Interface edits in a minibinder against a bacterial RING-type domain-containing protein

The starting design was a 65-residue minibinder that laid its four strands against a bacterial RING-type domain-containing protein, of which the target sequence may be a single domain. All structures and binding effects were computed, not measured.

Target sequence: MPTIRRITDIERPLVEALEKRGRSVEKAMGAFLRVSVGEKIYVIDNKDHSGPVMLSNLRGWIDSFDRGDHLILLTMGFFHPRCYQYLIDEKILSRIALIGIGLRDFYDEEAKATAFGEVEGGVFDAVVSVLGDRGIDVDVVTCKYCGGRVVAYCCGCSALLCKSHFIQCPLCKATLCHTDVSDCYYKHEC

Starting binder: MVTATTRLYEDDGKEWLGAFVEYDDDGEPRKGVFWFVRQDDGSWKLEYIQDASNISEEEVRAAMR

Backbone model:
Amino acid sequence: MPTIRRITDIERPLVEALEKRGRSVEKAMGAFLRVSVGEKIYVIDNKDHSGPVMLSNLRGWIDSFDRGDHLILLTMGFFHPRCYQYLIDEKILSRIALIGIGLRDFYDEEAKATAFGEVEGGVFDAVVSVLGDRGIDVDVVTCKYCGGRVVAYCCGCSALLCKSHFIQCPLCKATLCHTDVSDCYYKHEC
Amino acid sequence: MVTATTRLYEDDGKEWLGAFVEYDDDGEPRKGVFWFVRQDDGSWKLEYIQDASNISEEEVRAAMR
């Protein structure tokens, strides 16, 4: 059973949740919400996308905001895995969170929401809380093997990995699943 | 017992095939997306398995055989 049909359905509850946390919230041109926390600006925005957000879509989306802004980007669908790799490769995990609510084409109500990137702090917590009030649990994407914070991905199998579960090949410098958890290292071609 | 619906996408000048897999293992539904990219030689290469539930890569591969 769908708990929301469009991301904008949570706009007013989200403003209320943020204001209860003492945050100044405004609706800015081109953005869903803009939230000031000290000197930081958080932009909460959405894309009513019927399929996966592909990498070129994400790049254009991020580029529409100021470089110093922290972003919380939501879709009713999900993000292509290259989007996660992009945040890692561009070293912007610390200011951008991606939240996909479901696989919009086939599993809107049955897939859990997933979050990746900057998934801490009061603004992110407010988004998670409002989604939870509507029956949407948010799972944070963590290391495939342990639940640790993602800092890398495997060039062989694309698994997302914490610093304890990746290894860098000394010859070709590829990052791969650690040999303790997978044979990806042994299978890769230098 | 694998149910799959496929969709084609274009991104960055490449074709991507998303196979949206639903698998029933003794009444337990399992879901994921297999992402293939079109190679220069016309073949498809599996690039990602995107788990939307508790499906492991090995379970999905076994179900698709």
């Amino acid at each position: 059973m769908p708990t929301i049909r469009r991301i904008t359905d949570i706009e007013r509850p989200l403003v209320e949740a943020l204001e209860k946390r003492g945050r100044s919230v405004e609706k800015a041109m081109g953005a869903f919400l803009r939230v000031s926390v000290g000197e930081k600006i958080y932009v909460i925005d959405n894309k009513d996308h019927s399929g996966p957000v592909m990498l070129s879509n994400l790049r254009g989306w991020i580029d529409s905001f100021d470089r110093g802004d922290h972003l919380i980007l939501l879709t009713m669908g999900f993000f292509h895995p290259r989007c996660y790799q992009y945040l890692i490769d561009e070293k912007i995990l610390s200011r951008i969170a991606l939240i996909g609510i479901g696989l919009r084409d086939f599993y809107d109500e049955e897939a859990k929401a997933t979050a990746f990137g900057e998934v801490e702090g009061g603004v992110f917590d407010a988004v998670v809380s409002v989604l939870g009030d509507r029956g949407i649990d948010v799972d944070v994407v963590t290391c495939k093997y342990c639940g640790g914070r993602v800092v890398a991905y495997c060039c062989g199998c694309s698994a997302l990995l914490c610093k304890s579960h990746f290894i860098q090949c000394p010859l070709c410098k590829a990052t791969l699943c650690h040999t303790d958890v997978s044979d990806c290292y042994y299978k890769h071609e230098c | 017992m694998v149910t799959a619906t496929t969709r084609l996408y274009e991104d960055d000048g490449k074709e991507w095939l998303g196979a949206f897999v639903e698998y029933d293992d003794d009444g337990e539904p399992r879901k994921g997306v297999f992402w293939f990219v079109r190679q220069d030689d016309g073949s498809w290469k599996l690039e990602y398995i995107q788990d939307a539930s508790n499906i492991s890569e090995e379970e999905v591969r076994a179900a698709m055989r």

The binder's Tyr9, Trp16, Trp35 and Tyr48 covered a target patch comprising Pro52, Met54, His80, Pro81 and Arg82, while its Phe20 and Gln50 rested against target Phe78. Binder Asp11 and Asp12 paired with target Arg82, and Asp12 also with target Arg59.

The first trial made Glu22Asp in the binder's second strand, where the glutamate had no consistent target contact. Taken on its own, the edit appeared binding-neutral in the prediction and was not kept. The aspartate also stayed clear of the target, which probably explains the tolerance, although binder Asn54 gained a hydrogen bond to the backbone of target Lys112.

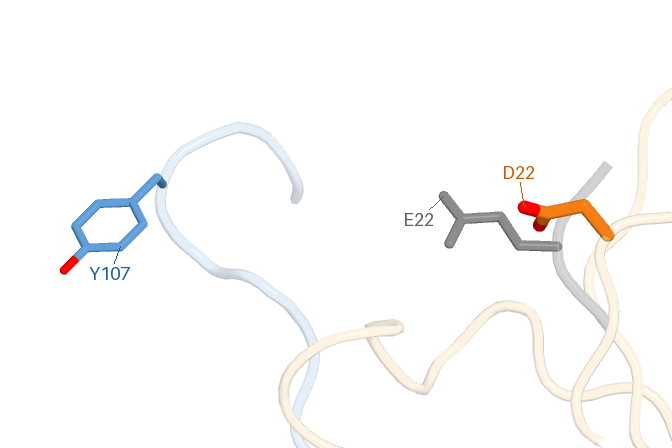
Glu22Asp with target Tyr107, showing the old side chain in gray, the new one in orange and target residues in blue. The close-ups each come from a single predicted structure, whose polar contacts are dashed; the description keeps to bonds found in a majority of the models.

Asp11Tyr replaced a first-strand residue that touched target Met54, hydrogen-bonded to target Leu55 and Ser56, and formed a salt bridge with target Arg82. Engineered into the working design, it greatly loosened predicted binding and was dropped. The variant could not be placed reliably on the target. A bulky, neutral ring probably could not replace a compact carboxylate that both accepted hydrogen bonds and paired with arginine.

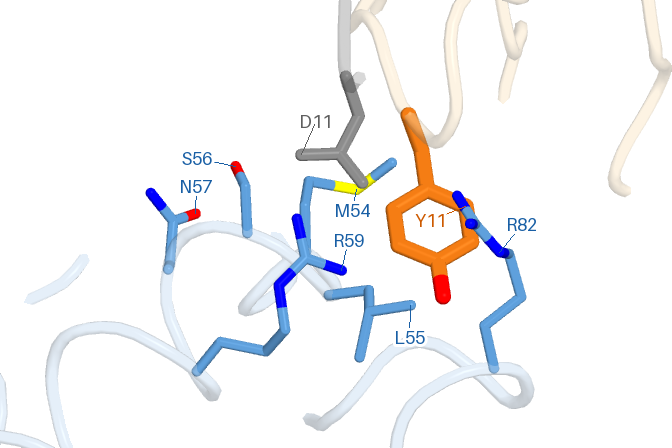
Asp11Tyr laid onto the earlier design's pose, with target Met54, Leu55, Ser56 and Arg82.

Lys31His changed a third-strand residue that made no lasting contact with the target. The modelled hold became tighter, and the edit joined the working design. His31 made no steady contact either, but the binder shifted: its Ala63 met target Gly77 and Phe78, its Met64 also reached Phe78, and its Phe20 left that ring. The benefit may therefore have been indirect.

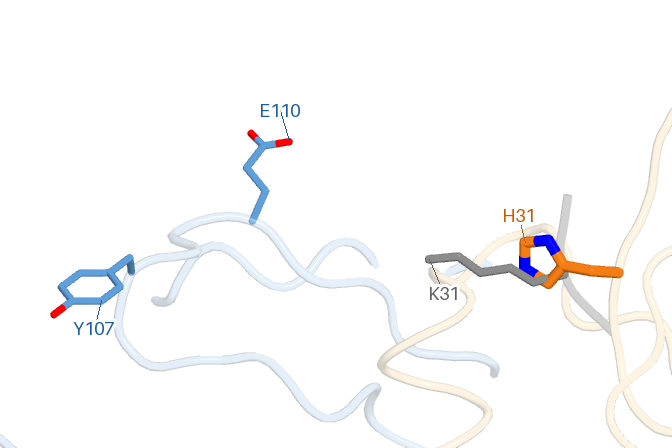
Lys31His with target Tyr107 and Glu110.

Tyr48Leu altered a fourth-strand residue that lay against target His80, Pro81, Arg82, Gln85 and Ser158 and hydrogen-bonded to Gln85. The variant showed a large loss of predicted affinity and was discarded. Leucine reached only target Pro81 and Arg82, and binder Asp11 lost its salt bridge. The smaller side chain apparently covered too little of this surface.

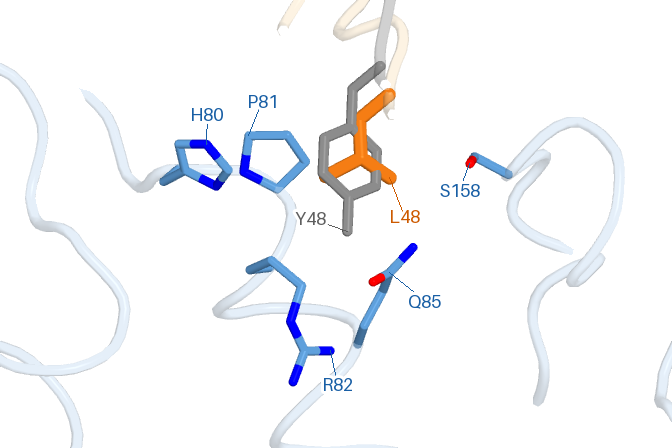
Tyr48Leu with target His80, Pro81, Arg82, Gln85 and Ser158.

Asp12Gln changed the binder loop residue that formed salt bridges with target Arg59 and Arg82. Under this variant, interaction was predicted to be strongly disfavored, so Asp12 stayed. Glutamine leaned on target Leu55 instead, the binder moved, and its Asp11 also parted from target Arg82. Negative charge here probably anchored the loop against the arginines.

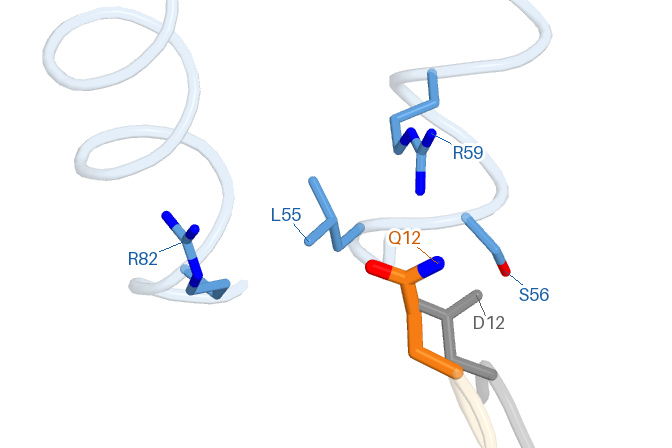
Asp12Gln with target Leu55, Arg59 and Arg82.

Asn54Asp edited a binder loop residue that hydrogen-bonded to target Thr114 and Asp139. On its own, the edit appeared to disfavor computed binding and was not retained. The aspartate traded those bonds for a salt bridge with target Lys112. Binder Ile55 met target Phe78, but binder Met64 left it and binder Ala63 left target Gly77. The new charge pair seemingly did not repay the loss of an amide able to donate hydrogen bonds.

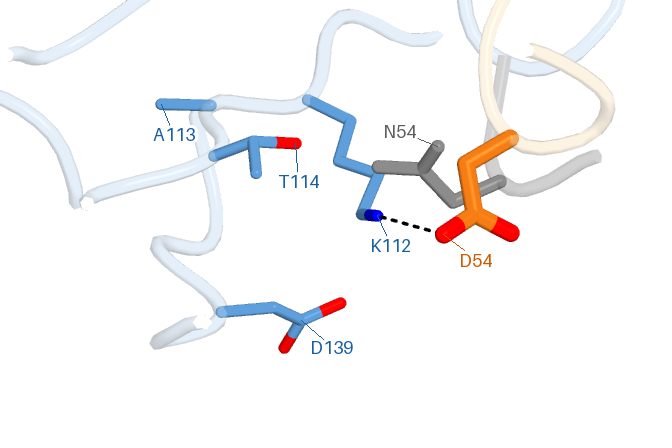
Asn54Asp with target Lys112, Thr114 and Asp139.

Gln50Tyr replaced a fourth-strand residue that contacted target Phe78 and Pro81 and hydrogen-bonded to the backbone of target Phe79. Built into the working design, it loosened modelled binding sharply and was set aside. Tyrosine kept both packing contacts but not the hydrogen bond, suggesting that packing alone was insufficient here.

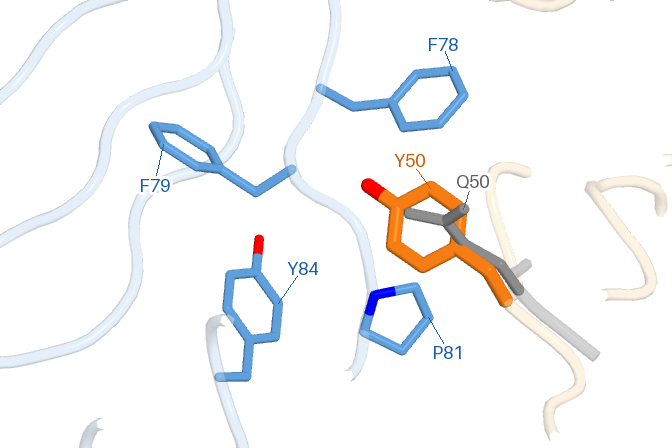
Gln50Tyr with target Phe78, Phe79, Pro81 and Tyr84.

Gln50Ala changed the same glutamine, which still engaged target Phe78, Phe79 and Pro81. The predicted hold was far looser, and Gln50 remained. Alanine had no stable contact, and the binder shifted, gaining contacts with target Phe106 while its Asn54 and Glu59 released target Thr114 and Leu103, respectively. Both replacements lacked the bond to Phe79, making it the likely common cause.

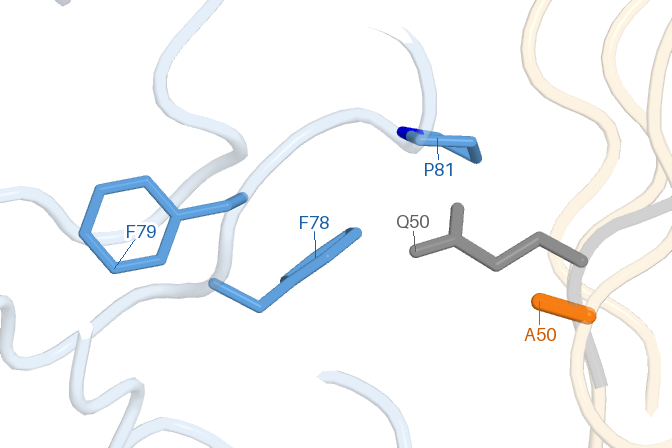
Gln50Ala with target Phe78, Phe79 and Pro81.

Asp12Phe/Arg65Ile changed both the binder's partner for target Arg59 and Arg82 and its terminal residue, which grazed target Ser50 and Gly51. The pair gave a large predicted affinity loss and was rejected. Phe12 lay against target Leu55, Ser56 and Arg59 without salt bridges, while the Ile65 backbone hydrogen-bonded to Ser50. The edits were not separated, but a cost from removing the charge would agree with Asp12Gln.

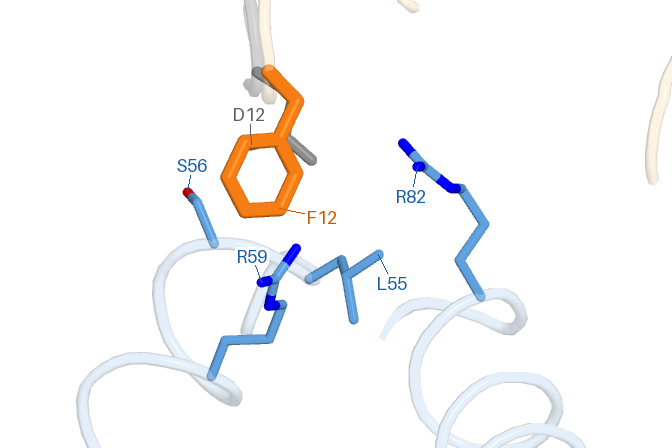
Asp12Phe with target Leu55, Ser56, Arg59 and Arg82.

Arg65Gln changed only the terminal arginine beside target Ser50 and Gly51. Interaction was predicted to be favored under this variant, which became the working design. Glutamine brushed the same residues, while binder Tyr48 lost its hydrogen bond to target Gln85 and binder Ala63 left target Gly77. These contacts did not explain the gain.

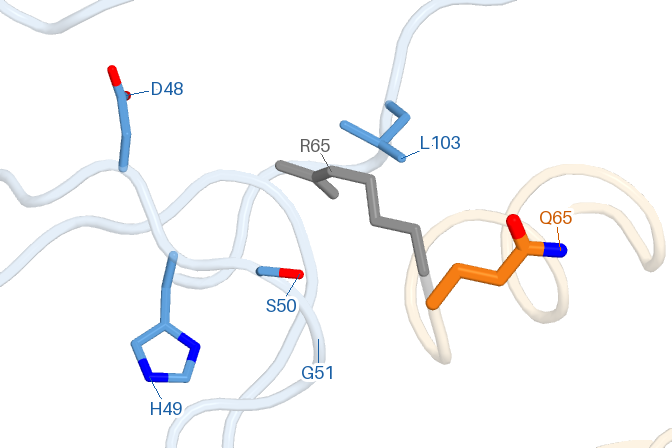
Arg65Gln with target Asp48, His49, Ser50 and Gly51.

Val60Trp altered a residue of the binder's helix that lightly touched target Phe78. Taken alone, it appeared to disfavor modelled binding strongly and was dropped. Tryptophan did pack against Phe78, so the contacts left the loss unexplained. Its bulk may have been hard to accommodate between helix and target.

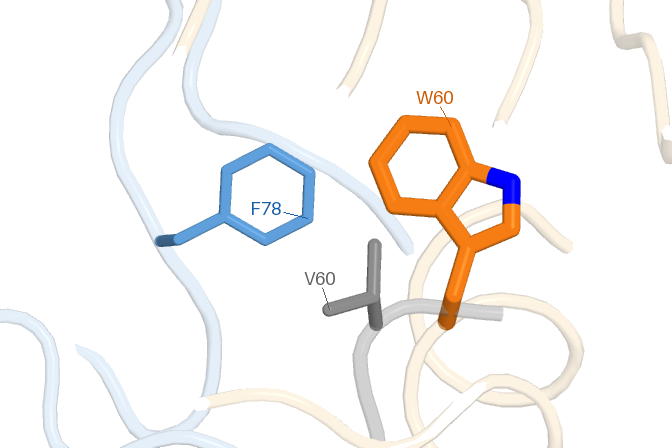
Val60Trp with target Phe78.

Ala52Leu/Ala62Arg changed a loop alanine without steady target contact and a helix alanine that just reached target Leu103. Introduced into the working design, the pair tightened predicted binding, and both edits were carried forward. Leu52 settled against target Phe78, and Arg62 skimmed target Met76 and Gly77. Binder Ile55 also met Leu103, and binder Gln65 formed a backbone-to-backbone hydrogen bond with target Gly51. Added nonpolar cover for Phe78 was a plausible contributor, but neither edit was tested alone.

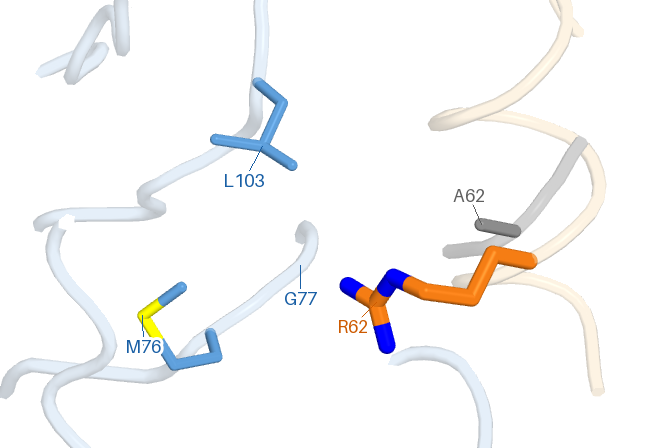
Ala62Arg with target Met76, Gly77 and Leu103.

Glu47Lys reversed the charge of a fourth-strand residue in marginal contact with target Ser158. The computed hold was neither clearly tighter nor looser, and Glu47 was retained. Lysine made the same faint contact, although the bond between binder Gln65 and target Gly51 disappeared. Charge probably mattered little at this edge of the interface.

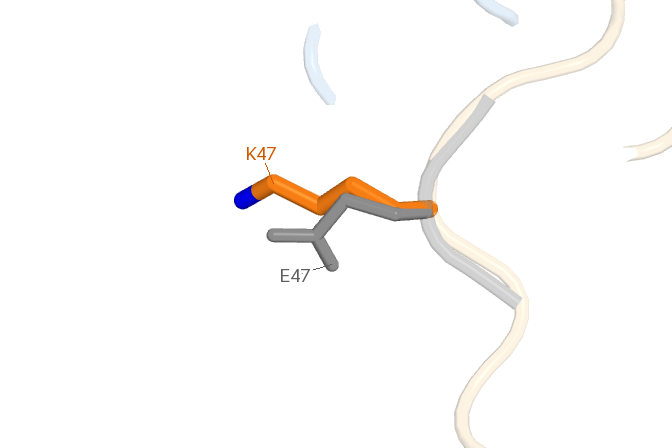
Glu47Lys, with no target residue near enough to be drawn.

Ala63Gly removed a methyl group from the binder's helix, where the alanine rested on target Phe78. Predicted affinity was roughly at parity, and the edit was not adopted. Glycine only grazed target Gly51, Pro52 and Phe78. Binder Lys14 gained contact with target Arg82, while binder Gln65 lost its bond to Gly51. The methyl group apparently contributed little, or the changes offset one another.

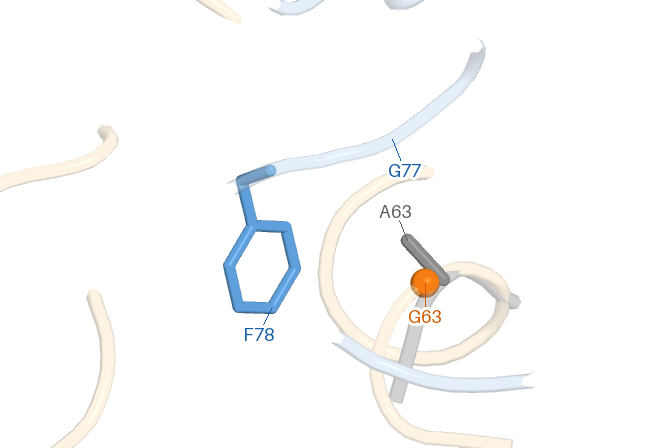
Ala63Gly with target Gly77 and Phe78.

Tyr48Trp/Asn54Asp replaced the tyrosine then lying on target His80, Pro81, Arg82 and Tyr153 and the asparagine bonded to target Thr114. Under this variant, interaction was predicted to be heavily disfavored, and neither edit was kept. Trp48 held the first three contacts and exchanged Tyr153 for target Gln85 and Ser158. Asp54 touched target Lys112 but sat near the like charge of target Asp139. Binder Asp25 lost a salt bridge with target Lys144, and binder Ile49 a backbone hydrogen bond to Ser158. Repulsion may have contributed, and Asn54Asp had already been unfavorable alone, but the tryptophan's share was unresolved.

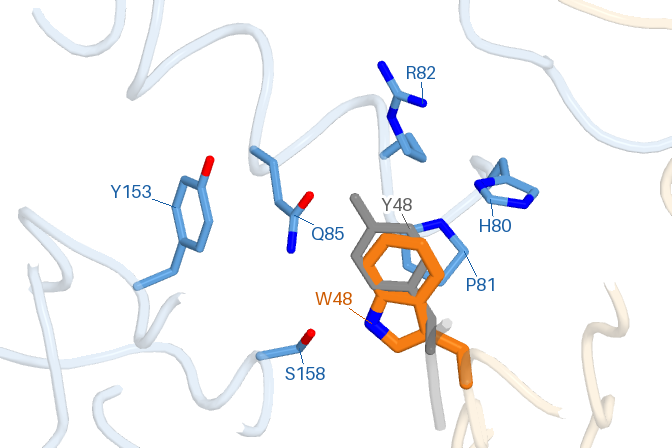
Tyr48Trp with target His80, Pro81, Arg82, Gln85, Tyr153 and Ser158.

The best design overall carried Lys31His/Ala52Leu/Ala62Arg/Arg65Gln. Its predicted binding was far better than that of the starting design, and its interface was modelled with confidence.

Final binder: MVTATTRLYEDDGKEWLGAFVEYDDDGEPRHGVFWFVRQDDGSWKLEYIQDLSNISEEEVRRAMQ

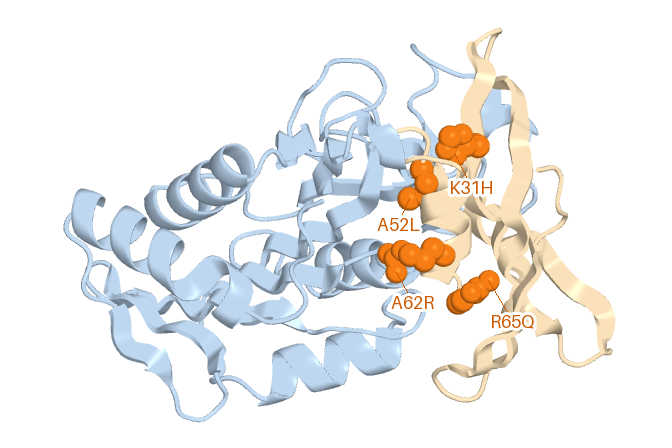
The final complex, with the target in pale blue, the binder in pale orange and side chains that differ from the start as orange spheres.

The predictions favored a binder with aspartates at positions 11 and 12, the first hydrogen-bonding to target Leu55 and Ser56 and the second pairing with target Arg59 and Arg82. They favored tyrosine at binder position 48 over target His80, Pro81 and Arg82, glutamine at 50 for the backbone of target Phe79, and neutral asparagine at 54 for target Thr114. The binder's aromatic Tyr9, Trp16 and Trp35 remained in the interface but were never varied. Target Phe78 ended up surrounded by modest nonpolar side chains at binder positions 33, 52, 63 and 64. Binder His31 and Gln65 were also preferred, though their own contacts did not show why. The changes to avoid, by these predictions, were removing either aspartate, shrinking Tyr48 to leucine, giving up the Gln50 hydrogen bond, placing an acid at 54 and putting tryptophan at 60.